Q: What chemical problem does this binding site pose? The target is an SRPBCC family protein from bacteria, and the binder is a minibinder of 75 residues.
Target sequence: MGNDGVVGDCAQRERPIRVTREISAPAEVVWAVITKPGHLEHVHPFCEHNPVTEWPGAAARDKIHYRSGWVYERTFTHWVDGVGYDLDIGAPGEPTSHVSWRISPRSSGACRLAISVWPRSLTRIRGLQYLLRILVLGPMMRRYLRSVTKGVEWFVTQGEPVSANQFGTHPWFSQR
Starting binder sequence: LLAPLSPKEQFLLQLVLFFAAYRAAAASSGDGSSDETFDAFFDANSEEVRQMADMMRFFLGGDDDFERFRRRRRR

Predicted structure:
Amino acid sequence: MGNDGVVGDCAQRERPIRVTREISAPAEVVWAVITKPGHLEHVHPFCEHNPVTEWPGAAARDKIHYRSGWVYERTFTHWVDGVGYDLDIGAPGEPTSHVSWRISPRSSGACRLAISVWPRSLTRIRGLQYLLRILVLGPMMRRYLRSVTKGVEWFVTQGEPVSANQFGTHPWFSQR
Amino acid sequence: LLAPLSPKEQFLLQLVLFFAAYRAAAASSGDGSSDETFDAFFDANSEEVRQMADMMRFFLGGDDDFERFRRRRRR
Repeated sequence: MGNDGVVGDCAQRERPIRVTREISAPAEVVWAVITKPGHLEHVHPFCEHNPVTEWPGAAARDKIHYRSGWVYERTFTHWVDGVGYDLDIGAPGEPTSHVSWRISPRSSGACRLAISVWPRSLTRIRGLQYLLRILVLGPMMRRYLRSVTKGVEWFVTQGEPVSANQFGTHPWFSQR
Repeated sequence: LLAPLSPKEQFLLQLVLFFAAYRAAAASSGDGSSDETFDAFFDANSEEVRQMADMMRFFLGGDDDFERFRRRRRR
């Protein structure tokens, strides 16, 4: 098994939907935050509840209860201490999207956080799925990922959990 | 001409067309930008975007809940 190892429709195909954020904090501080069980309750502005069933490591599993009422399961598939992790996320029993979180040091007091998503297919019609990805899923998911990365930055630099929708609402994940 | 498409696929096509038209209009406004222009669109059109979100949640939630959602919403 290589890095991602396994053929999956999202992870194998192409460029992900990705957001990066420069954070004025050491990489190890950000890593400590994103590896705490239940961390999404503190860093994720659309998360209402983040119960954990297995933690930490490459066999980790948790759930995210979005403020919109969705409950998605996260199944971790790859975990490299100090660097990042990969996971599959989706509603129970449904196809999943693949997600990676990566931290790279920039200096002794700064790092870059990157979150990448390979979205699940919504249709078997390849042309429609492709256009959906670039015209709808891309912008919608980048809006979502910008809020999440801002939440991580906020928590590590201010020491306070994010407030609901602190960086704006999102039509899929906010309540309303 | 949408006869071979399922109701879900017809809806997804409508979303593609809606966002394609928006991107074309945003590009012609001269800002030509990025996600900030897209975010301004979502913020300015919160009711229309909320309606799209309601429709999308049944796809992202899986199975055939879309038909139940269609029957409930006003056309």

A: The site is greasy and strongly positive at once. On the target, L128, L131, L132, L135 and V136 form an oily helical stretch, and R142, R143 and R146 follow close behind. W70 and W172 add broad aromatic surface, with R120 and R176 nearby. A binder has to bury oil against oil while giving the arginines suitable partners. The starting design lays helix 1 along the oily stretch, with L12, L13 and V16 packing there. Helix 2 brings acids, D35, D39 and D43, to the arginines, and helix 3 sets R57 and L60 against the tryptophans. Everything here about structure, contacts and binding is computed; none of it has been measured.

Q: Take E9Q in helix 1 together with F42K in helix 2. Relative to the running best, here the starting design, is this double variant a tighter or a looser binder of the target?

A: Looser, by a plain margin in the predictions, so the starting design stays. E9 hydrogen-bonds to the target's T123 and packs on I125; Q9 keeps only the packing. F42 packs on the target's M140, R143 and P171, whereas K42 sits near R143 with the same charge. Swapping an aromatic ring for a positive charge beside an arginine probably hurts, but the two edits came together, so their shares can't be separated.

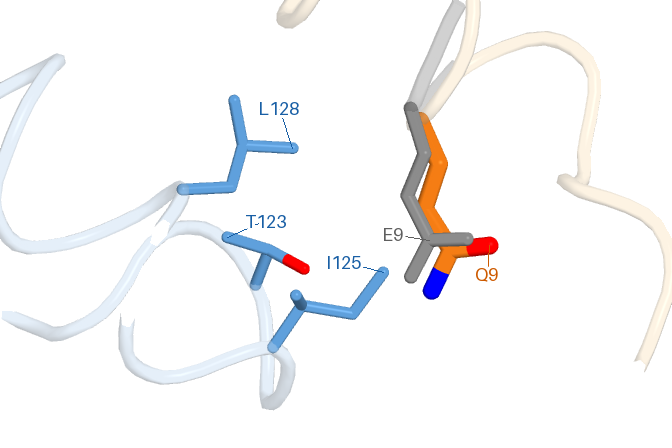
Close-up of E9Q near the target's T123, I125 and L128, with the old side chain gray, the new one orange and the target's residues blue. Each close-up shows one of several predicted models, with close polar atoms joined by dashes; the discussion ignores those that don't recur across predictions.

Q: G61 lies in the loop after helix 3. Is it true that G61A would leave binding to the target unaffected?

A: Yes, essentially unaffected, as modelled, and the starting design remains the running best. G61 only grazes the target's E94, and A61 does the same. One added methyl group at the rim likely changes too little to matter.

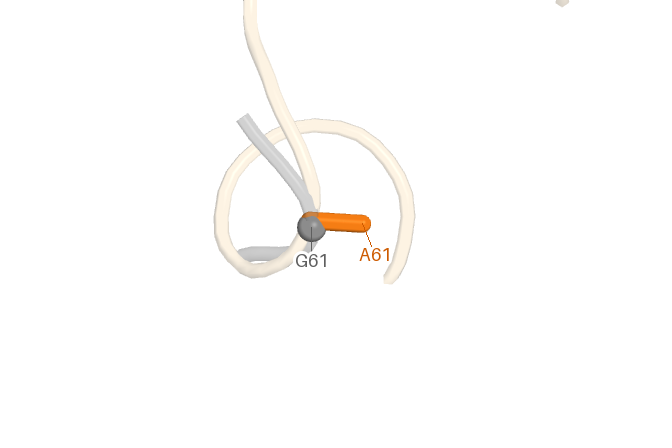
Close-up of G61A, where no target residue is close enough to be drawn.

Q: Now E9M and G61V, made together on the starting design. True or false: relative to the running best, this pair would favor binding to the target.

A: False; it is predicted to disfavor binding, and by a large margin. The pair is dropped. E9 had its hydrogen bond to the target's T123 and its packing on I125, but the model can't place the variant reliably, so no new contacts can be read. Methionine can fill space but carries no charge, which may be a poor trade at position 9. The contribution of G61V remains open.

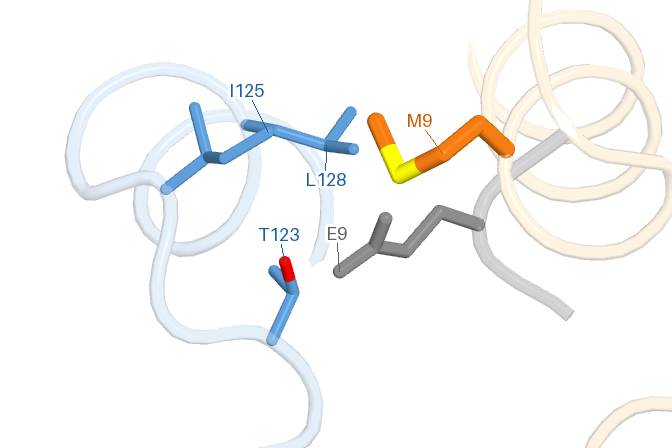
Close-up of E9M beside the target's T123, I125 and L128.

Q: D64 is near the start of helix 4. Is the interaction with the target likely to be reinforced by D64A?

A: No, it is likely left as is, and the starting design carries on. Neither D64 nor A64 makes a lasting contact with the target in the models. Removing a charge that touches nothing across the interface would be expected to have little effect.

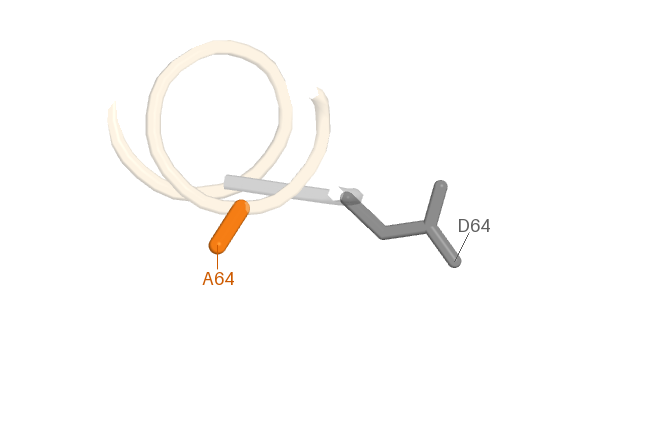
Close-up of D64A, with no target residue near enough to be drawn.

Q: Back to helix 1, with E9R alone. Does this variant hold on to the target more tightly?

A: Seemingly not; its predicted grip loosens greatly, and the edit is not kept. The glutamate's links to the target's T123 and I125 are replaced by an arginine whose placement the model leaves unsettled. The edit reverses the charge on a side of the binder that faces a target rich in arginine, so repulsion is a reasonable inference.

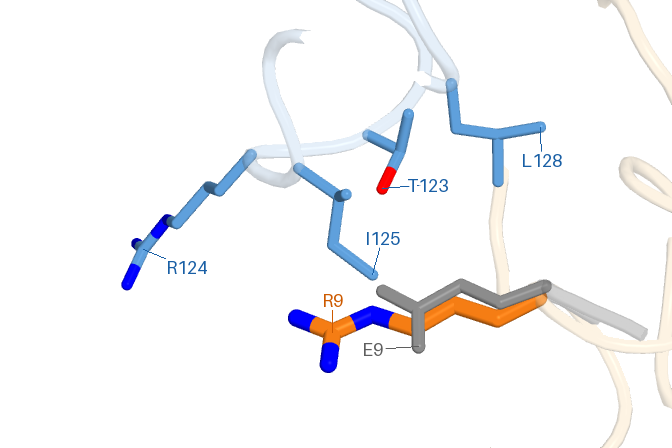
Close-up of E9R with the target's T123, R124, I125 and L128.

Q: L60 sits at the end of helix 3. Could L60M boost the binder's affinity for the target?

A: No, binding likely stays level, and L60 is retained. L60 packs on the target's W70 and W172, and M60 packs on both as well. The binder's backbone hydrogen bond to Y72 at this position disappears, as does E9's bond to T123. Methionine is oily and similar in size to leucine, which probably explains why the swap is tolerated.

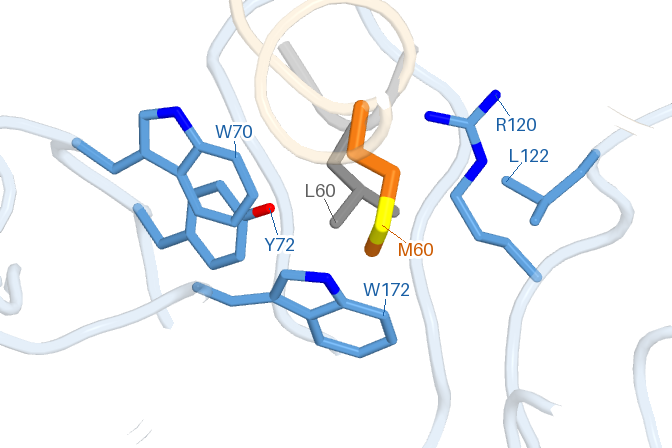
Close-up of L60M around the target's W70, Y72, R120, L122 and W172.

Q: Consider F19N in helix 1 with F59M in helix 3. Is this double variant a tighter or a looser binder than the running best?

A: Looser, and by a large predicted margin, so both phenylalanines stay. F19 packs on the target's V136, while F59 comes only marginally near R120. The variant has no dependable modelled pose to compare. Putting polar asparagine against an oily patch is a likely problem, though F59M was changed too and can't be cleared.

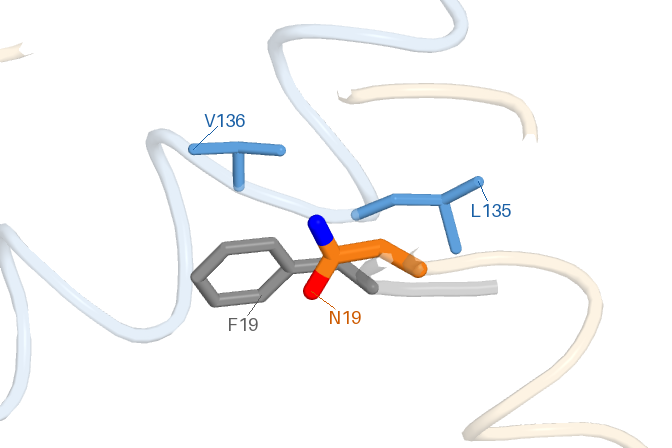
Close-up of F19N near the target's L135 and V136.

Q: R57 is in helix 3, facing the tryptophan side. Is it true that R57W would leave binding to the target unaffected?

A: Yes, essentially unaffected by prediction, and R57 is kept. The arginine hydrogen-bonds to the backbone of the target's S68 and packs on W70. The tryptophan gives up that bond but packs on S68, W70 and R176. A large aromatic surface may make up for the lost polar contact.

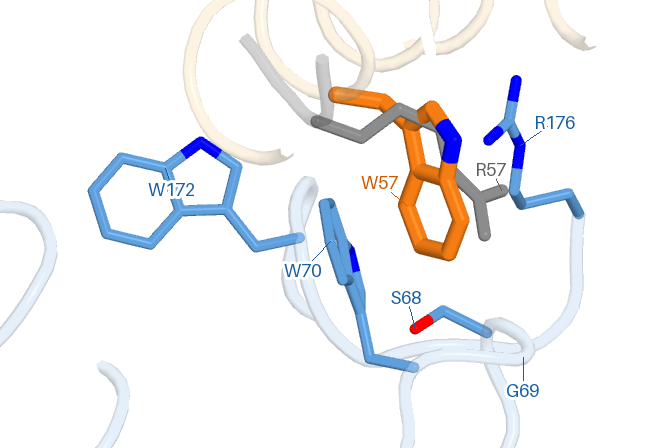
Close-up of R57W against the target's S68, G69, W70, W172 and R176.

Q: Next come D35Q in helix 2 and G62Y in the loop after helix 3. True or false: relative to the running best, the pair would favor binding to the target.

A: True; binding is predicted to improve plainly, and both edits are carried forward. D35 forms salt bridges with the target's R142 and R146. Q35 instead hydrogen-bonds to R142 and to the backbone of P139, and packs on both residues. G62 hardly meets E94, while Y62 packs on A91 and P92. An uncharged amide can bond with both backbone and arginine, and tyrosine adds surface, but this result alone can't divide the credit.

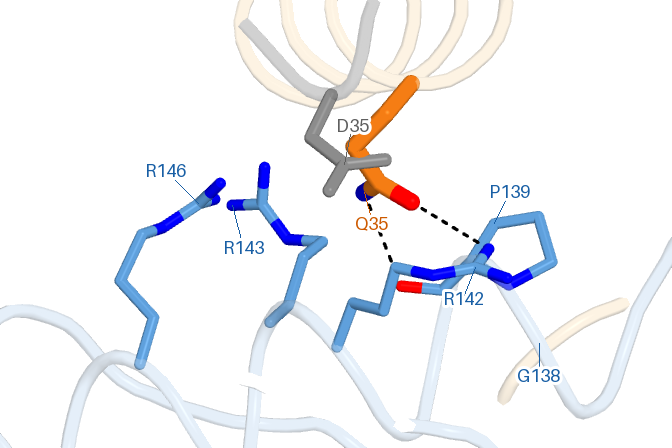
Close-up of D35Q with the target's G138, P139, R142, R143 and R146.

Q: On that updated design, is the interaction with the target likely to be reinforced by E9D?

A: No, it is likely left as is, so E9 stays. D9 keeps the hydrogen bond to the target's T123 and the packing on I125, and also reaches L128. Elsewhere, F59 loses its packing on L122. Aspartate is shorter but keeps the negative charge, which fits the level prediction.

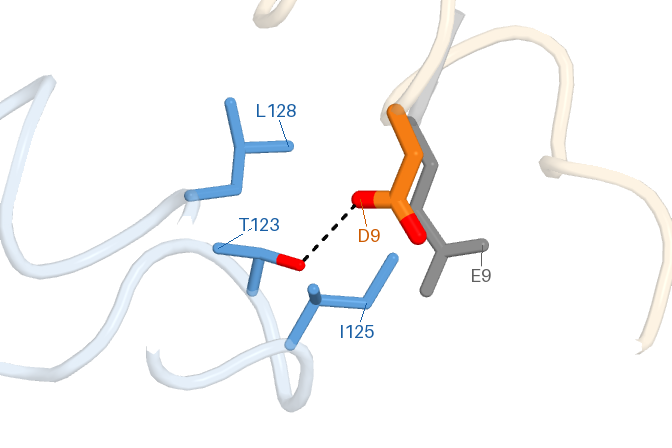
Close-up of E9D beside the target's T123, I125 and L128.

Q: Two helix 1 edits now, L12A and F19L. Does this variant hold on to the target more tightly?

A: Seemingly not; its grip is predicted to loosen greatly, and neither edit is kept. L12 packs on the target's L122, L128 and L132, but A12 reaches only L132. L19 still packs on V136 and adds L135. The small alanine leaves less oily surface to bury, a likely part of the loss, although F19L changed alongside it.

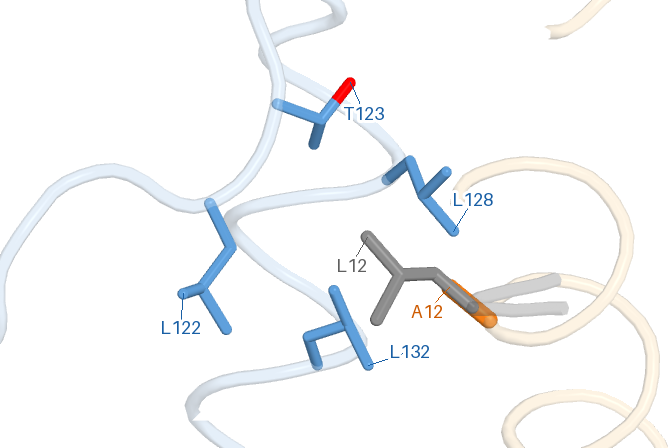
Close-up of L12A facing the target's L122, T123, L128 and L132.

Q: Could E9M, this time without a partner edit, boost binding to the target?

A: No, it is predicted to reduce binding, again by a large margin, and E9 remains. E9 has its hydrogen bond to the target's T123 and its packing on I125; the variant's own pose is too uncertain to interpret. Here methionine alone is enough for the predicted loss. Losing the negative charge is a plausible cause, since aspartate, which keeps it, came out level on this same design.

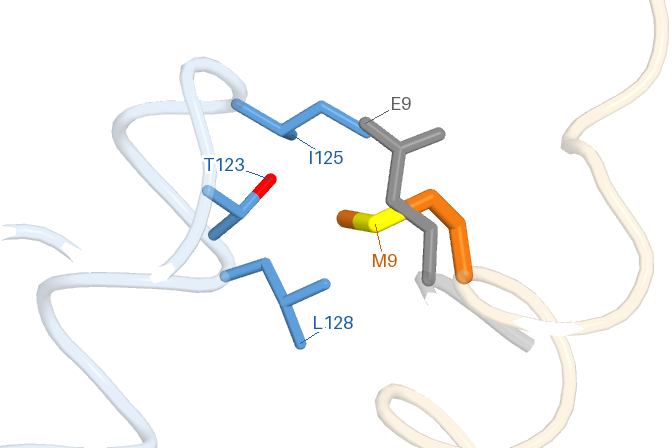
Close-up of E9M laid onto the earlier design's pose, near the target's T123, I125 and L128.

Q: F42L in helix 2 is paired with D65Q in helix 4. Is the variant a tighter or a looser binder of the target?

A: Neither; its predicted affinity matches the running best, which is left unchanged. L42 packs on the target's M140, R143 and P171, just as F42 does. D65 only skims W70, and Q65 has no steady contact. The position 42 contacts suggest that an oily side chain can serve without a ring, though the two edits were judged together.

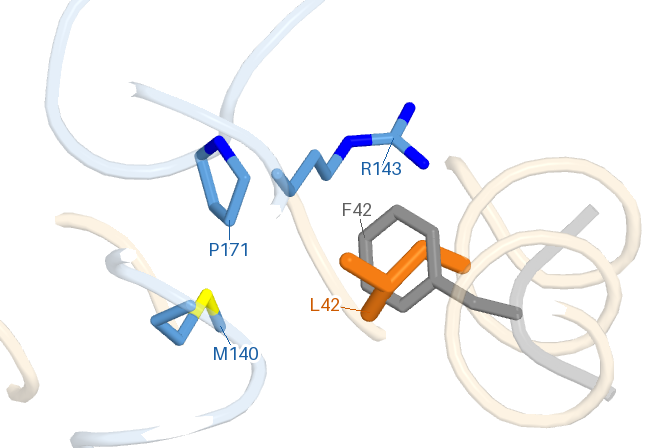
Close-up of F42L with the target's M140, R143 and P171.

Q: N45 lies in the loop between helices 2 and 3. Is it true that N45G would leave binding to the target unaffected?

A: No, binding is predicted to rise plainly, and G45 joins the running best. Neither N45 nor G45 steadily touches the target, so any benefit must be indirect. In the new model, M56 packs on the target's M140 and P171, and R57 packs on R176, while K8, F19 and Q35 each lose a contact. Glycine gives a loop more freedom, which may let helix 3 settle differently, but the contacts don't prove it.

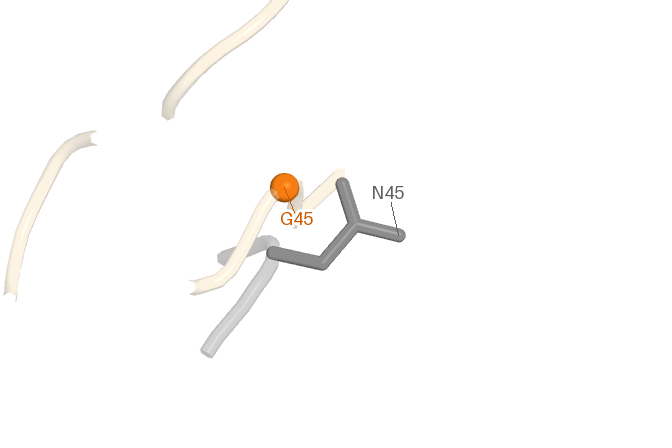
Close-up of N45G, with the old binder laid onto the new pose and no target residue close enough to be drawn.

Q: Q35D would restore the original aspartate while leaving Y62 and G45 in place. True or false: it would favor binding to the target.

A: False; it is predicted to disfavor binding, by a plain margin, so Q35 stays. Q35 hydrogen-bonds to the target's R142 and to the backbone of P139, on which it also packs. D35 trades these for packing on R142 and salt bridges with R142 and R146. Charge pairing alone would suggest the opposite result. The amide's link to P139 may matter more here, but that is only an inference.

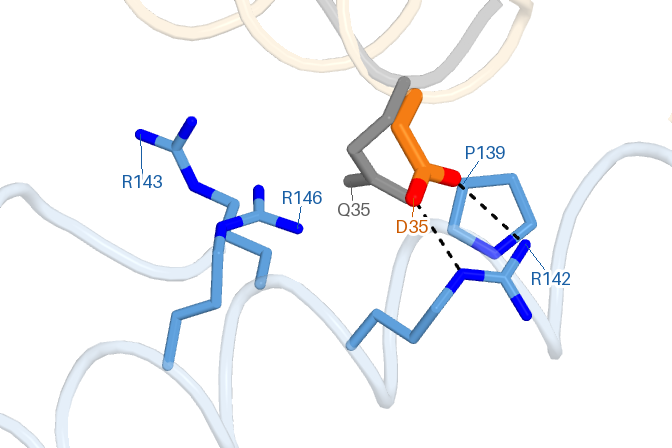
Close-up of Q35D around the target's P139, R142, R143 and R146.

Q: At the end of helix 3, is the interaction with the target likely to be reinforced by L60V?

A: No, it is likely undermined, to a plain degree, and L60 stays. L60 now packs on the target's L122 and W172. V60 packs on W70 and W172 and regains the backbone hydrogen bond to Y72, but loses L122. M56 also loses P171. Valine is smaller than leucine or methionine, so it probably fills this oily spot less well.

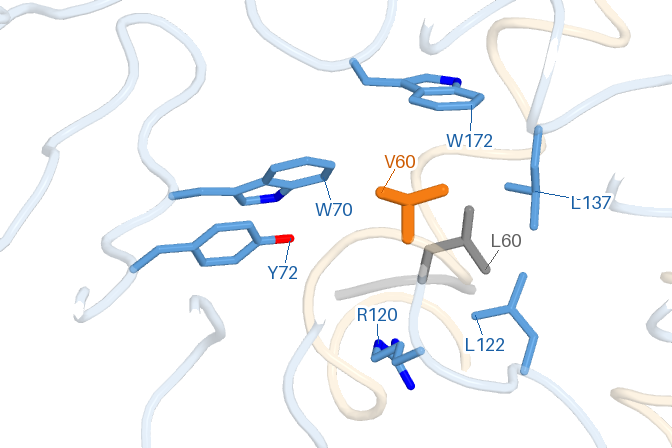
Close-up of L60V near the target's W70, Y72, R120, L122, L137 and W172.

Q: E9D returns, now on the design that carries Q35, Y62 and G45. Does it hold on to the target more tightly?

A: Seemingly not; its predicted grip loosens plainly, and E9 is kept. Locally the aspartate looks well placed: E9 packs on the target's I125, while D9 also packs on L128 and hydrogen-bonds to T123. Yet A53 loses P171, and M56 loses both M140 and P171. The local contacts don't explain the drop; the losses in helix 3 may be part of it.

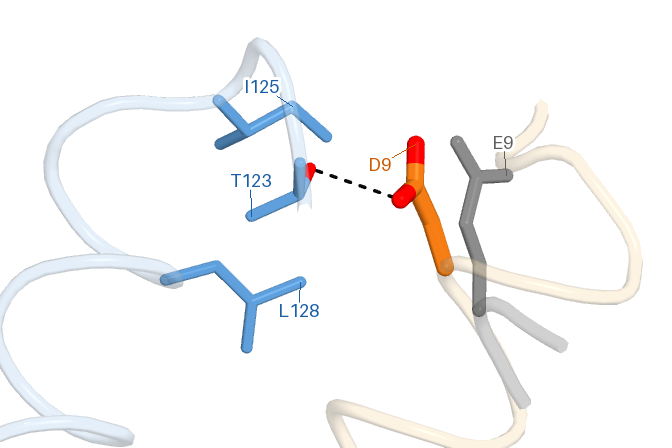
Close-up of E9D in the updated design, with the target's T123, I125 and L128.

Q: Could R57K in helix 3 boost binding to the target?

A: No, its binding is predicted to fall, by a large margin, and R57 remains. R57 packs on the target's W70, W172 and R176, despite sharing a charge with R176. K57 keeps both tryptophans but loses R176, and M56 again loses M140 and P171. Lysine retains the charge but lacks arginine's broad, flat end, which may be what this surface uses; tryptophan, also broad and flat, was predicted level in the starting design.

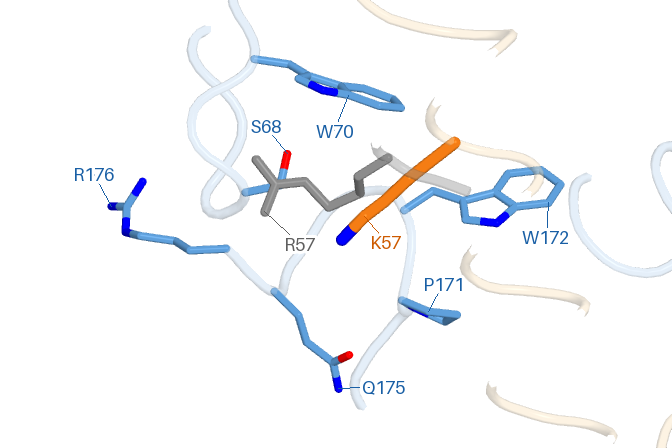
Close-up of R57K against the target's S68, W70, P171, W172, Q175 and R176.

Q: Which design stands as the overall best, and how does it differ from the start?

A: It is the one carrying D35Q, G62Y and N45G, and it is predicted to bind far better than the starting design. Its modelled interface is confident.
Best design sequence: LLAPLSPKEQFLLQLVLFFAAYRAAAASSGDGSSQETFDAFFDAGSEEVRQMADMMRFFLGYDDDFERFRRRRRR

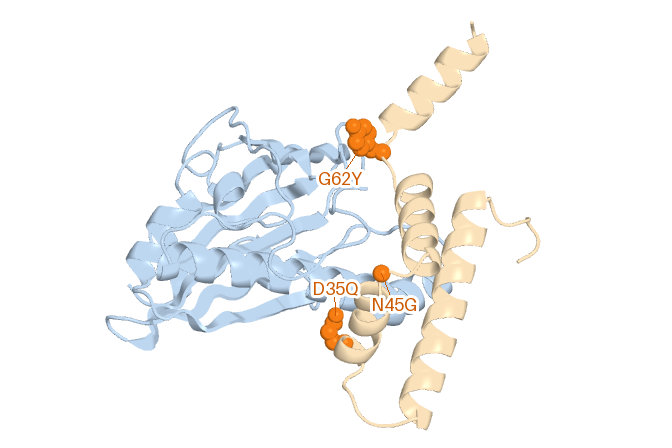
The whole final complex, with the target pale blue, the binder pale orange and the side chains that differ from the start shown as orange spheres.

Q: What, then, does this target want from a binder?

A: The predictions favor an oily helix 1 against the target's L128, L131, L132 and V136. L12, L13 and V16 carry much of that contact. Trimming L12 to alanine, or changing F19 to asparagine or leucine, went with large predicted losses, though always alongside another edit. At position 9 they favor glutamate: methionine and arginine look very costly, and aspartate is tolerated in one design but not in a later one.

In helix 2, D39 and D43 pair with the target's arginines, but more acid isn't automatically better. At position 35, glutamine is predicted to beat aspartate once Y62 and G45 are present. Position 42 appears to want an oily side chain, leucine or phenylalanine, and a lysine near R143 is best avoided, with the caution that both tests there included a second edit.

In helix 3, position 57 favors a broad, flat side chain over lysine, and position 60 favors leucine or methionine over the smaller valine. M56 adds oily contact with M140, P171 and W172. Y62 offers contact at the rim, but its own worth was never isolated. Finally, residues that don't touch the target still deserve attention: G45 is predicted to help without any contact, while D64A changes little.